# Editing a minibinder against NrdI

The binder covers a patch of NrdI, a class Ib ribonucleoside-diphosphate reductase assembly flavoprotein from Bacteroidota, where a helix rich in charged residues lies beside a loop and the hydrophobic start of another helix. All structures and binding outcomes here are computed predictions, and none has been measured.

Target: MQNWIYYDSKTGNVDRFVHKLEAKTGWTIRRINEDLAISEPGHLITFTTGKGEVPIVTDRFMQQNHAFIRTVSASGNKNWGQNYGRAADRVAALYKLPLLFKFELSGSMLDVQQYIDKIIEYHEYYEHQESNDYQKMDIA

Starting 88-residue minibinder: DEEKHIIITIRFESDKSVRELYDELVEAAKDKGYEVEEPPTSNPDLEWEFAFVTIPTGIVVLEIFRDGDSIVLILEFLSNALLARLSQ

Here is the predicted structure of the unmutated complex.
């Protein structure tokens, strides 16, 4: 199964996470920028500032591309309490997308595996929902 | 036989590059007889390297990168029992 992972990174944390993810999966990683227009559906991984703000590049990217983004995840710092991974919460709420995963800093390999499991579960869930929707339509 | 997850983080300063320190660590692991898998995705812009080191009781993920003036070395151990559960 091939997946597109779009990501934002400032200090290297998300960069390191997604490269470990790429090494385990062979999925396509793409660093975003303010002008990037995408055509492949995928998943967003961003980071959170200490103030819980959405990074500017992430904000601009999502304004243009939210229709292609299926889930939202973020790096954060648990020392920030309520602001831990809050950028993902804000983006998910604004665009009504699933909040999938939060991890600290660059994430452990265990975090990477848990993210992989969550992505697989997401696709399995939507495959079941699509099949059920066809069955309901046939009844009508 | 027991699920274990252990992370050791070491922060230090060095005049050696991340790549040079990484190569020394990989050679040390190989000298001890451990298998080392080095993923092909080195990104020179990040000054960052990682590898998987197989030992009898599990896998050690070796990760090393520059953070400002410091080098950060992370050793993450995942036991065989933990790895088996994750593959289910």
């Amino acid at each position: 199964m091939q997946n597109w992972i779009y990501y934002d990174s400032k200090t290297g944390n998300v960069d390191r996470f997604v490269h470990k993810l790429e090494a385990k999966t062979g999925w396509t990683i793409r660093r975003i920028n303010e002008d990037l227009a995408i055509s492949e559906p995928g998943h967003l991984i961003t980071f959170t500032t200490g103030k819980g703000e959405v990074p500017i590049v992430t904000d601009r990217f999502m304004q243009q591309n939210h229709a292609f983004i299926r889930t939202v995840s973020a790096s954060g710092n648990k020392n920030w309490g309520q602001n831990y991974g809050r950028a993902a919460d804000r983006v998910a709420a604004l665009y009504k997308l699933p909040l999938l995963f939060k991890f600290e800093l660059s994430g452990s390999m265990l975090d990477v595996q848990q993210y992989i499991d969550k992505i697989i579960e997401y696709h399995e869930y939507y495959e079941h929902q699509e099949s059920n929707d066809y069955q309901k339509m046939d009844i009508a | 036989d027991e699920e274990k997850h252990i992370i050791i983080t070491i922060r230090f300063e060095s005049d050696k590059s991340v790549r040079e320190l990484y190569d020394e660590l990989v050679e040390a692991a190989k000298d001890k007889g451990y298998e080392v898998e080095e993923p092909p995705t080195s990104n020179p812009d990040l000054e960052w390297e990682f590898a998987f080191v197989t030992i009898p009781t599990g896998i050690v993920v070796l990760e090393i990168f520059r953070d400002g003036d410091s080098i950060v070395l992370i050793l993450e151990f995942l036991s065989n029992a933990l790895l088996a559960r994750l593959s289910q």

The binder's sheet spans both regions: the target's D15, R16, H19, K20 and A23 on one side, and its G107 through L110 on the other. Each candidate is made from, and compared with, the best design so far, called the reference.

## V61I, E63N and E76Q

Are these gain-of-affinity edits?

Result: No, predicted affinity falls sharply. In the reference, V61 touches target M109, E63 forms salt bridges with target R16 and K20, and E76 hydrogen-bonds to the target backbone at M109 and L110. The candidate cannot be placed reliably, perhaps because both acids become neutral.

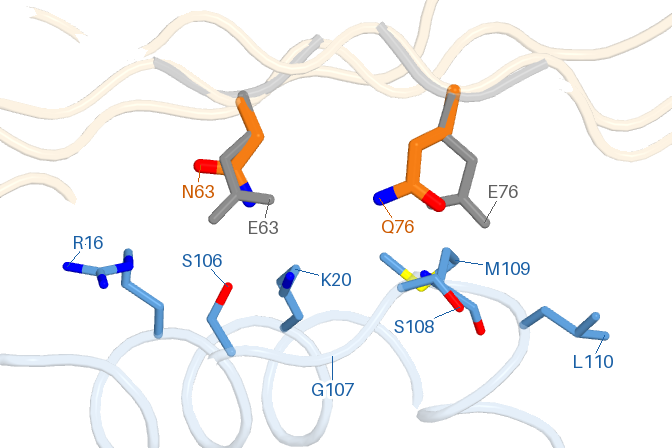
E76Q and E63N overlaid on the reference pose near target R16, K20 and M109, with old side chains gray, new ones orange and target residues blue. Here and below, any dashes link polar atoms that lie close in one sampled model; the discussion ignores those that don't recur across predictions.

## F50L, E63W and F65M

How would binding shift with these edits?

Result: It would likely weaken greatly. No dependable binding mode emerges. Removing the rings against target R16, K20 and A23 while replacing an acid with bulky tryptophan plausibly spoils the fit.

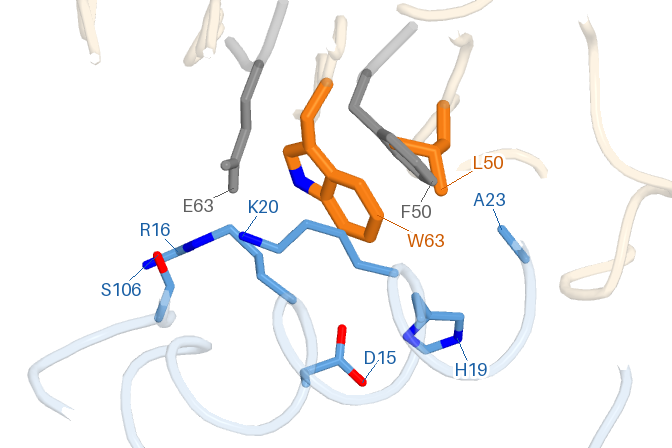
E63W and F50L near target R16, K20 and A23.

## L46D, E63D and L86R

If built, would this candidate beat the reference?

Result: Probably not; it is predicted to fall short. R86 gains a salt bridge to target D117, but D46 puts negative charge beside target D15, where leucine used to rest. The shorter D63 reaches target K20 but no longer R16. These costs may outweigh the gain.

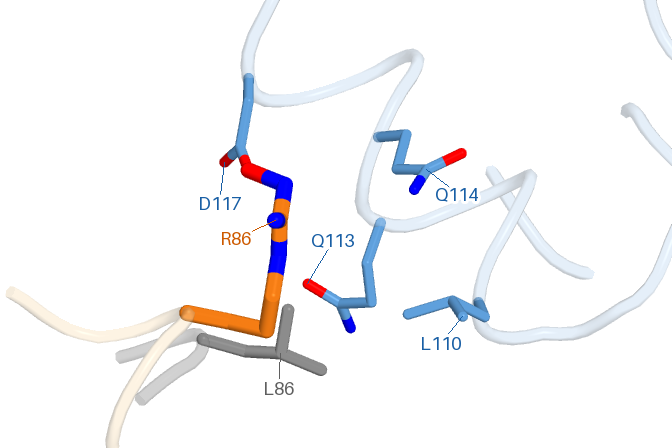
L86R near target L110, Q114 and D117.

## L46N, W48E and F50E

Does this candidate bind less well than the reference?

Result: Yes, far less well in the prediction. W48 and F50 cover target R16, H19, K20 and A23 in the reference, and the candidate has no clear placement. Although this helix carries basic residues, acids apparently cannot replace broad aromatic contact.

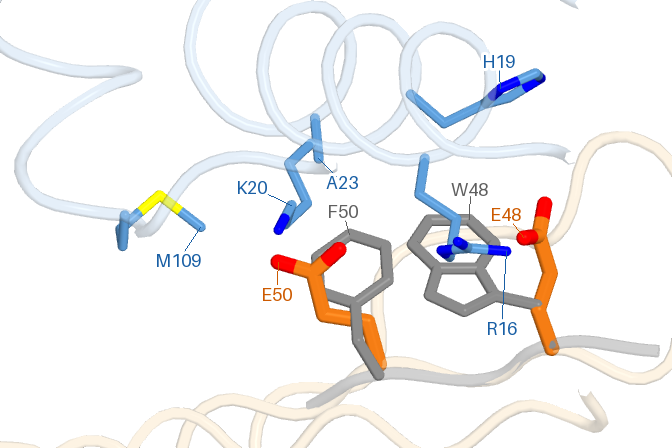
W48E and F50E overlaid on the reference pose near target R16, H19 and K20.

## I7V, V61I and L86D

Do these edits raise affinity?

Result: No, computed affinity drops steeply. The reference's I7 grazes target S108, V61 meets target M109, and L86 lies against target L110 and Q113. The candidate's position is uncertain; putting aspartate against a hydrophobic leucine is one possible cause.

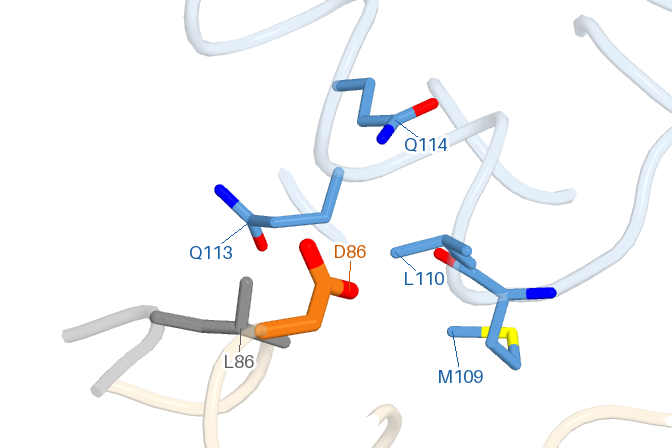
L86D near target L110 and Q113.

## F65L, E76F and L86E

What would these edits do to binding?

Result: It would probably become much weaker. No convincing complex forms in the model. Phenylalanine cannot accept E76's hydrogen bonds from the target backbone, the ring against target R16 is gone, and a charge replaces the leucine beside target L110.

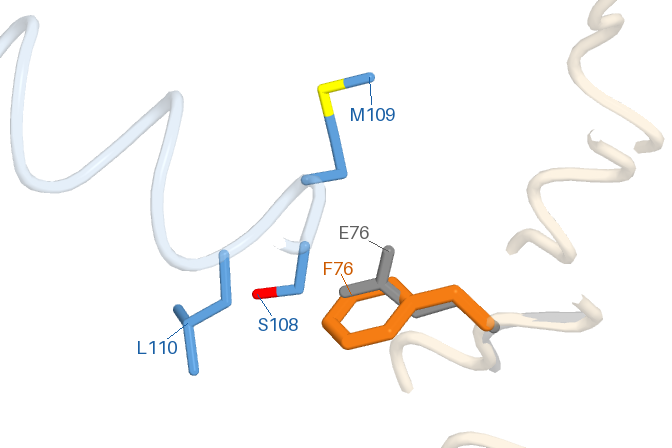
E76F overlaid on the reference pose near target S108, M109 and L110.

## E2P, F50Y and F52M

Would this candidate outbind the reference?

Result: Most likely, yes, and it becomes the reference. Y50 keeps the contact with target K20 and trades target A23 for M109, which residue 52 releases. P39 eases off target A23, E63 nestles less against target K20, and residue 2 stays off the interface. Tyrosine may usefully span both regions, but its effect is not isolated.

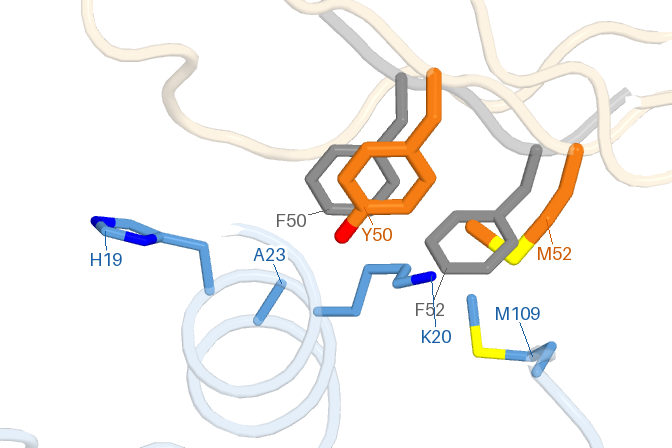
F50Y and F52M near target K20, A23 and M109.

## I7M, E63V and E76L

Is this candidate a weaker binder than the reference?

Result: Yes, it is predicted to be much weaker. Its placement is unresolved. Valine and leucine can supply neither E63's salt bridge to target K20 nor E76's hydrogen bonds, which probably matters more than I7's slight contact with target S108.

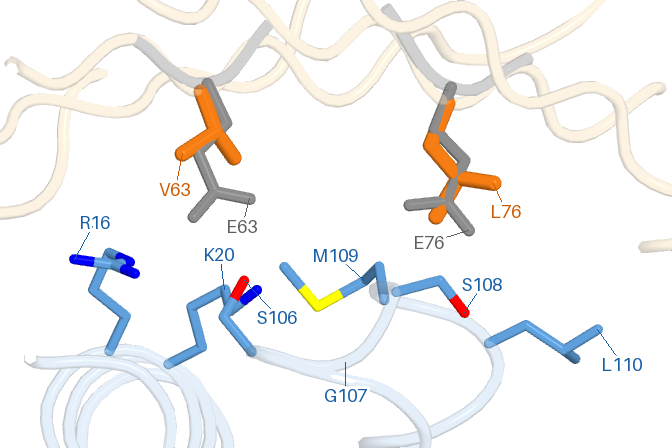
E76L and E63V overlaid on the reference pose near target K20, M109 and L110.

## S17T, P39V and L78M

Do these edits improve affinity?

Result: No, they reduce predicted affinity. L78 only brushes target L110, whereas M78 settles against target M109. Residue 17 remains off the interface and residue 39 still skims target A23, so the contacts do not explain the decline.

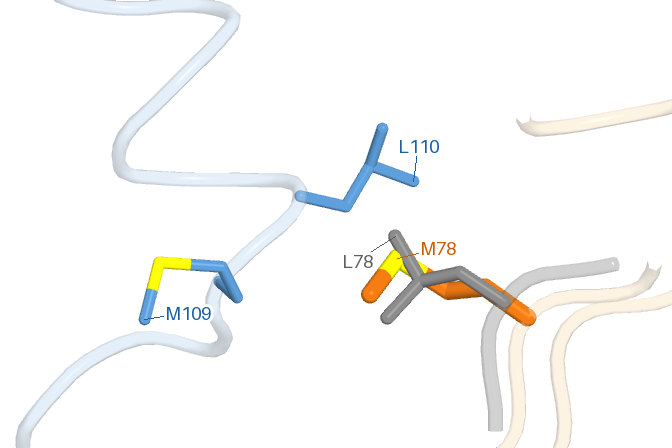
L78M near target M109 and L110.

## H5Q, P39A and E76D

How would binding respond to these edits?

Result: It would likely weaken substantially. Q5 stays against target L110 and adds a hydrogen bond to S108, while A39 loses a marginal contact. D76 keeps the backbone bond to target M109 but loses the one to L110 and the snug fit around it, suggesting aspartate is too short.

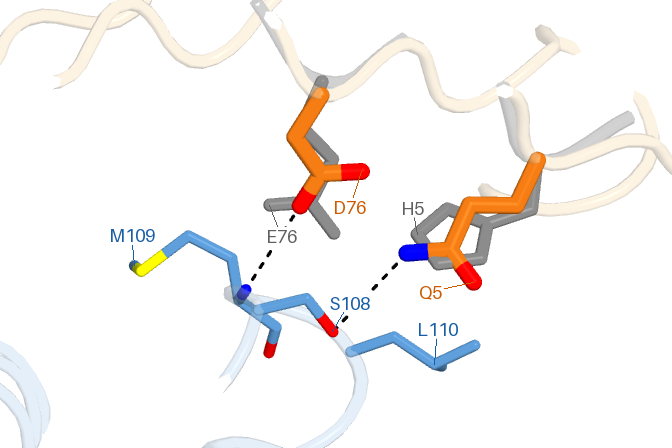
E76D and H5Q near target S108, M109 and L110.

## L25A, N43R and W48F

Assuming it were built, would this candidate beat the reference?

Result: Yes, it is expected to, and its edits carry forward into the new reference. R43 reaches target H19, where asparagine had no steady contact. F48 retains tryptophan's contacts with target R16, H19 and K20, and residue 25 stays off the interface. The smaller ring may let neighbors settle: L46 now meets target D15, and Y50 target H19.

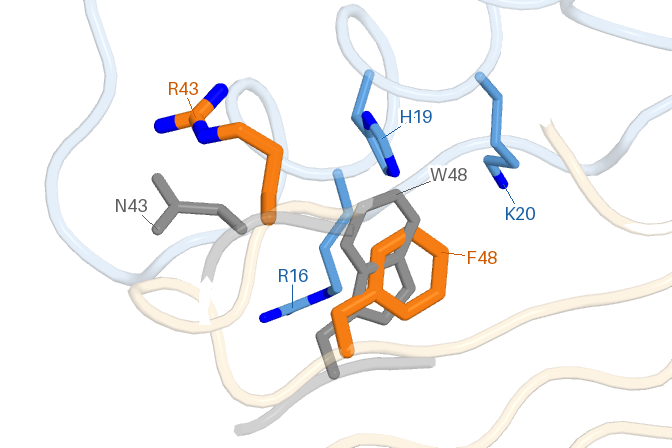
W48F and N43R near target R16, H19 and K20.

## P40N, F48Q and L86V

Does this candidate bind less well than the reference?

Result: Yes, modelled binding is weaker. Q48 hydrogen-bonds to target H19 and the R16 backbone but loses target K20. V86 still meets target L110, and N40 gives up a faint contact. The new polar bonds seem a poor exchange for the ring.

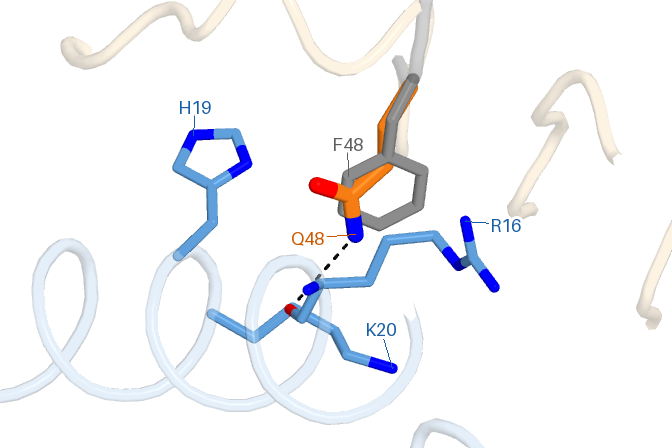
F48Q near target R16, H19 and K20.

## H5A, E76D and L78G

Is this a gain-of-affinity combination?

Result: No, predicted affinity is far lower. All three edits shorten side chains around target L110, and no reliable arrangement emerges. Glycine may also destabilize the binder's strand.

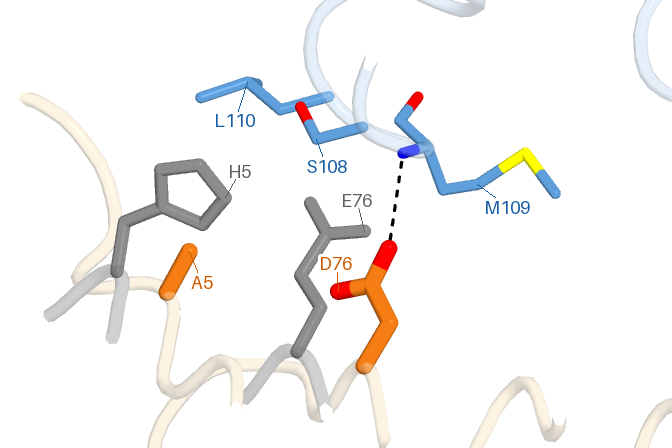
E76D and H5A near target S108, M109 and L110.

## H5M, M52V and E76L

How would binding shift if the binder took on these edits?

Result: It would probably weaken drastically. The candidate finds no clear seat. Methionine could in principle replace H5 against target L110, and M52 has no steady contact to lose, so E76's missing hydrogen bonds are the likeliest cause.

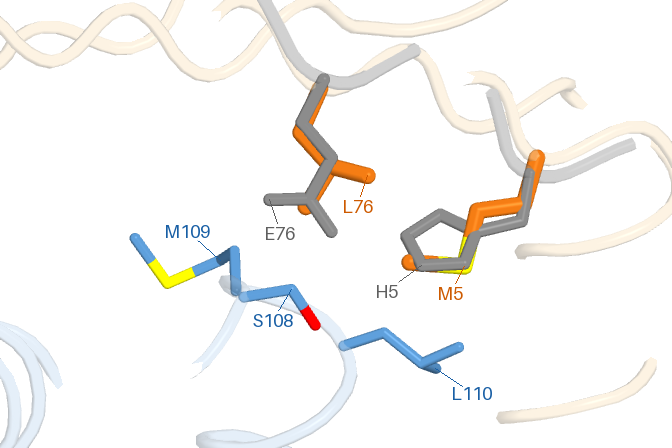
E76L and H5M overlaid on the reference pose near target S108, M109 and L110.

## F48W, Y50M and F65Y

Would this candidate surpass the reference?

Result: Probably not; it is predicted to fall far short. W48 and Y65 keep their predecessors' partners, but M50 holds only target K20, losing H19 and M109, and L46 leaves target D15. New polar links from S42 to target E22 and R43 to target D15 apparently cannot compensate.

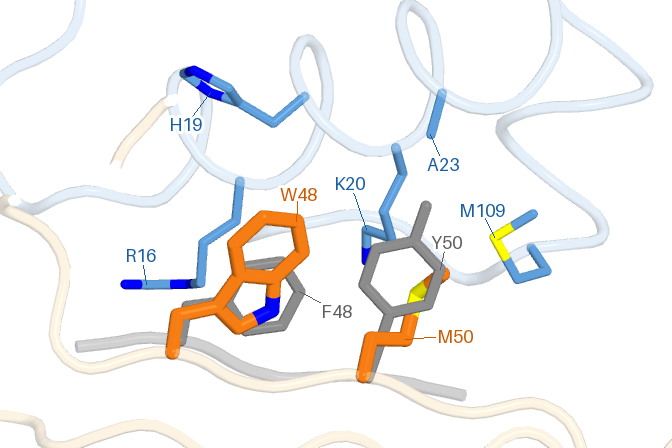
F48W and Y50M near target H19, K20 and M109.

## S42Q, L46Y and L78V

Does binding suffer with these edits?

Result: Yes, severely in the prediction. Y46 extends leucine's contact with target D15 to R16 and hydrogen-bonds to the backbone of both, while residue 42 still grazes target H19. V78 slips off target L110 and Y50 off target H19, modest losses that do not fully explain the drop.

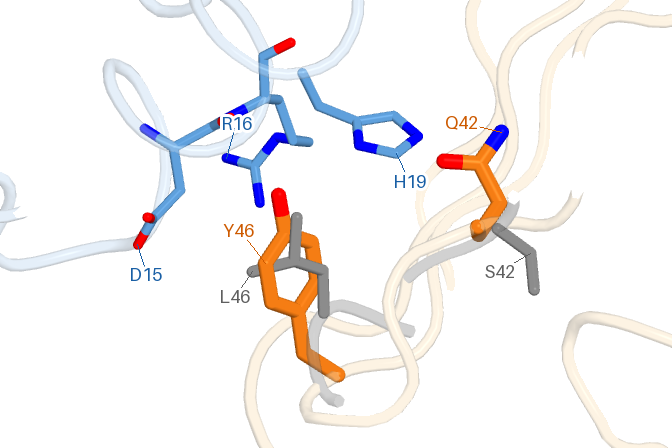
L46Y and S42Q near target D15, R16 and H19.

## F48Y, F65A and E76W

Do these edits increase affinity?

Result: No, computed affinity plunges. The binding geometry becomes uncertain. Alanine removes the ring against target R16, and tryptophan probably fits poorly where E76 meets the target backbone.

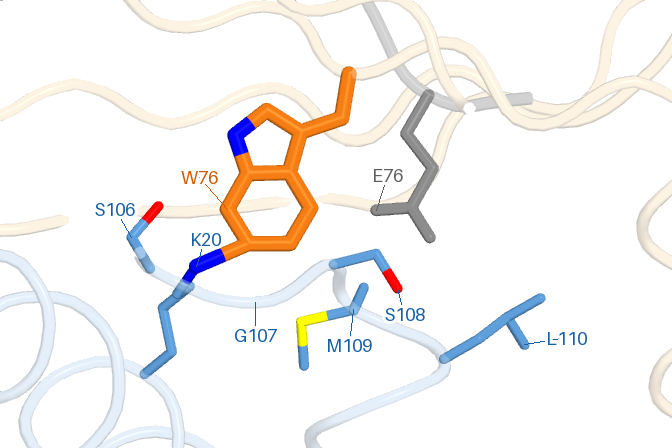
E76W near target S108, M109 and L110.

## R43Y, Y50F and F65Q

Which way would these edits move binding?

Result: It would likely weaken. Y43 keeps target H19, F50 adds target A23, and Q65 adds a hydrogen bond to target R16, but F48 loses target H19. With most contacts preserved, the cause is unclear.

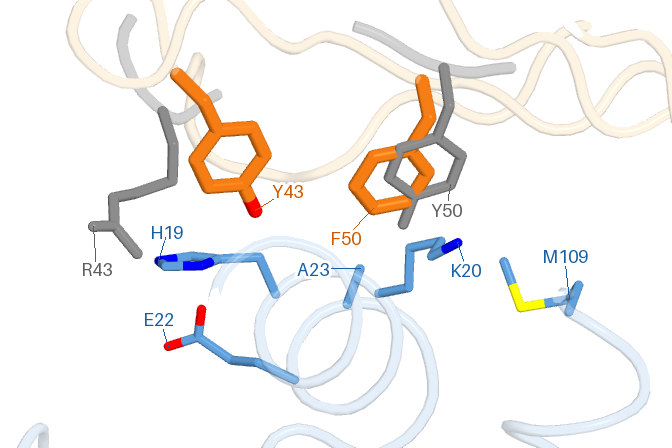
Y50F and R43Y near target H19, K20, A23 and M109.

## H5Y, S42H and V61Y

If made, would this candidate bind better than the reference?

Result: Probably not; it is expected to trail badly. Y5 adds a hydrogen bond to target S108, H42 still skims target H19, and Y61 stays against target M109. However, L86 loses target L110, hinting that the larger rings crowd this region.

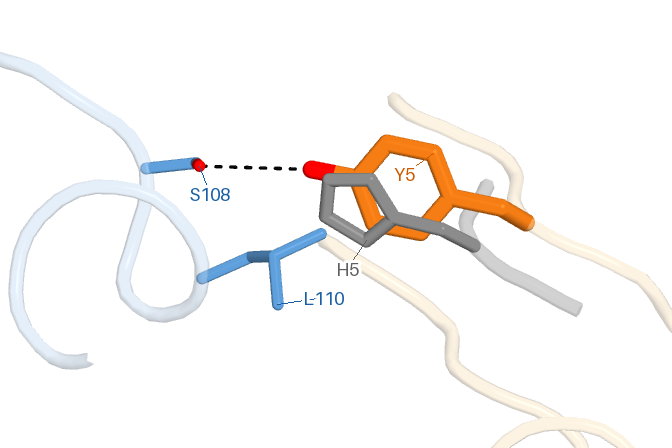
H5Y near target S108 and L110.

## The final design

The best design carries E2P, L25A, N43R, W48F, F50Y and F52M. It is predicted to bind better than the starting design, with a confidently modelled interface.

Final sequence: DPEKHIIITIRFESDKSVRELYDEAVEAAKDKGYEVEEPPTSRPDLEFEYAMVTIPTGIVVLEIFRDGDSIVLILEFLSNALLARLSQ

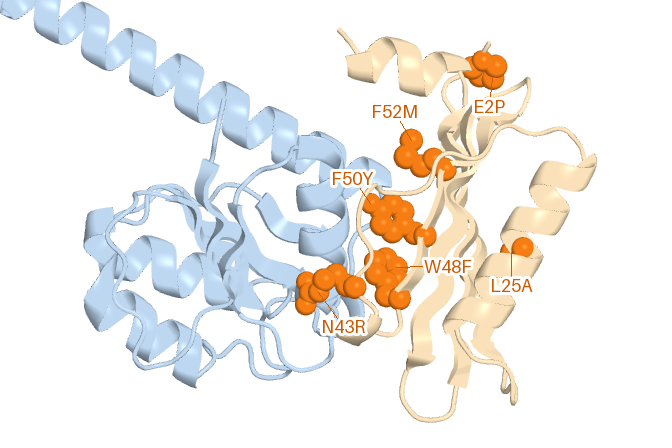
The final complex, with the target pale blue, the binder pale orange and side chains that differ from the start as orange spheres.

## What this target wants

Along the target's charged helix, the predictions favor aromatic cover: binder F48 over R16, H19 and K20, binder F65 against R16, and binder Y50 reaching from H19 and K20 to M109. Around these rings, E63 pairs with target K20, R43 rests on target H19, and L46 on target D15.

Across the site, they favor glutamate at binder position 76, long enough to hydrogen-bond to the target backbone at both M109 and L110. The binder's H5, V61 and L86 surround those hydrophobic side chains.

The predictions disfavor replacing E76, removing the rings at 48, 50 or 65, placing an acid beside target D15 or L110, and adding bulk at binder positions 5 and 61. Extra hydrogen bonds do not guarantee a predicted gain. Because every candidate combines edits, these preferences for individual positions remain inferences.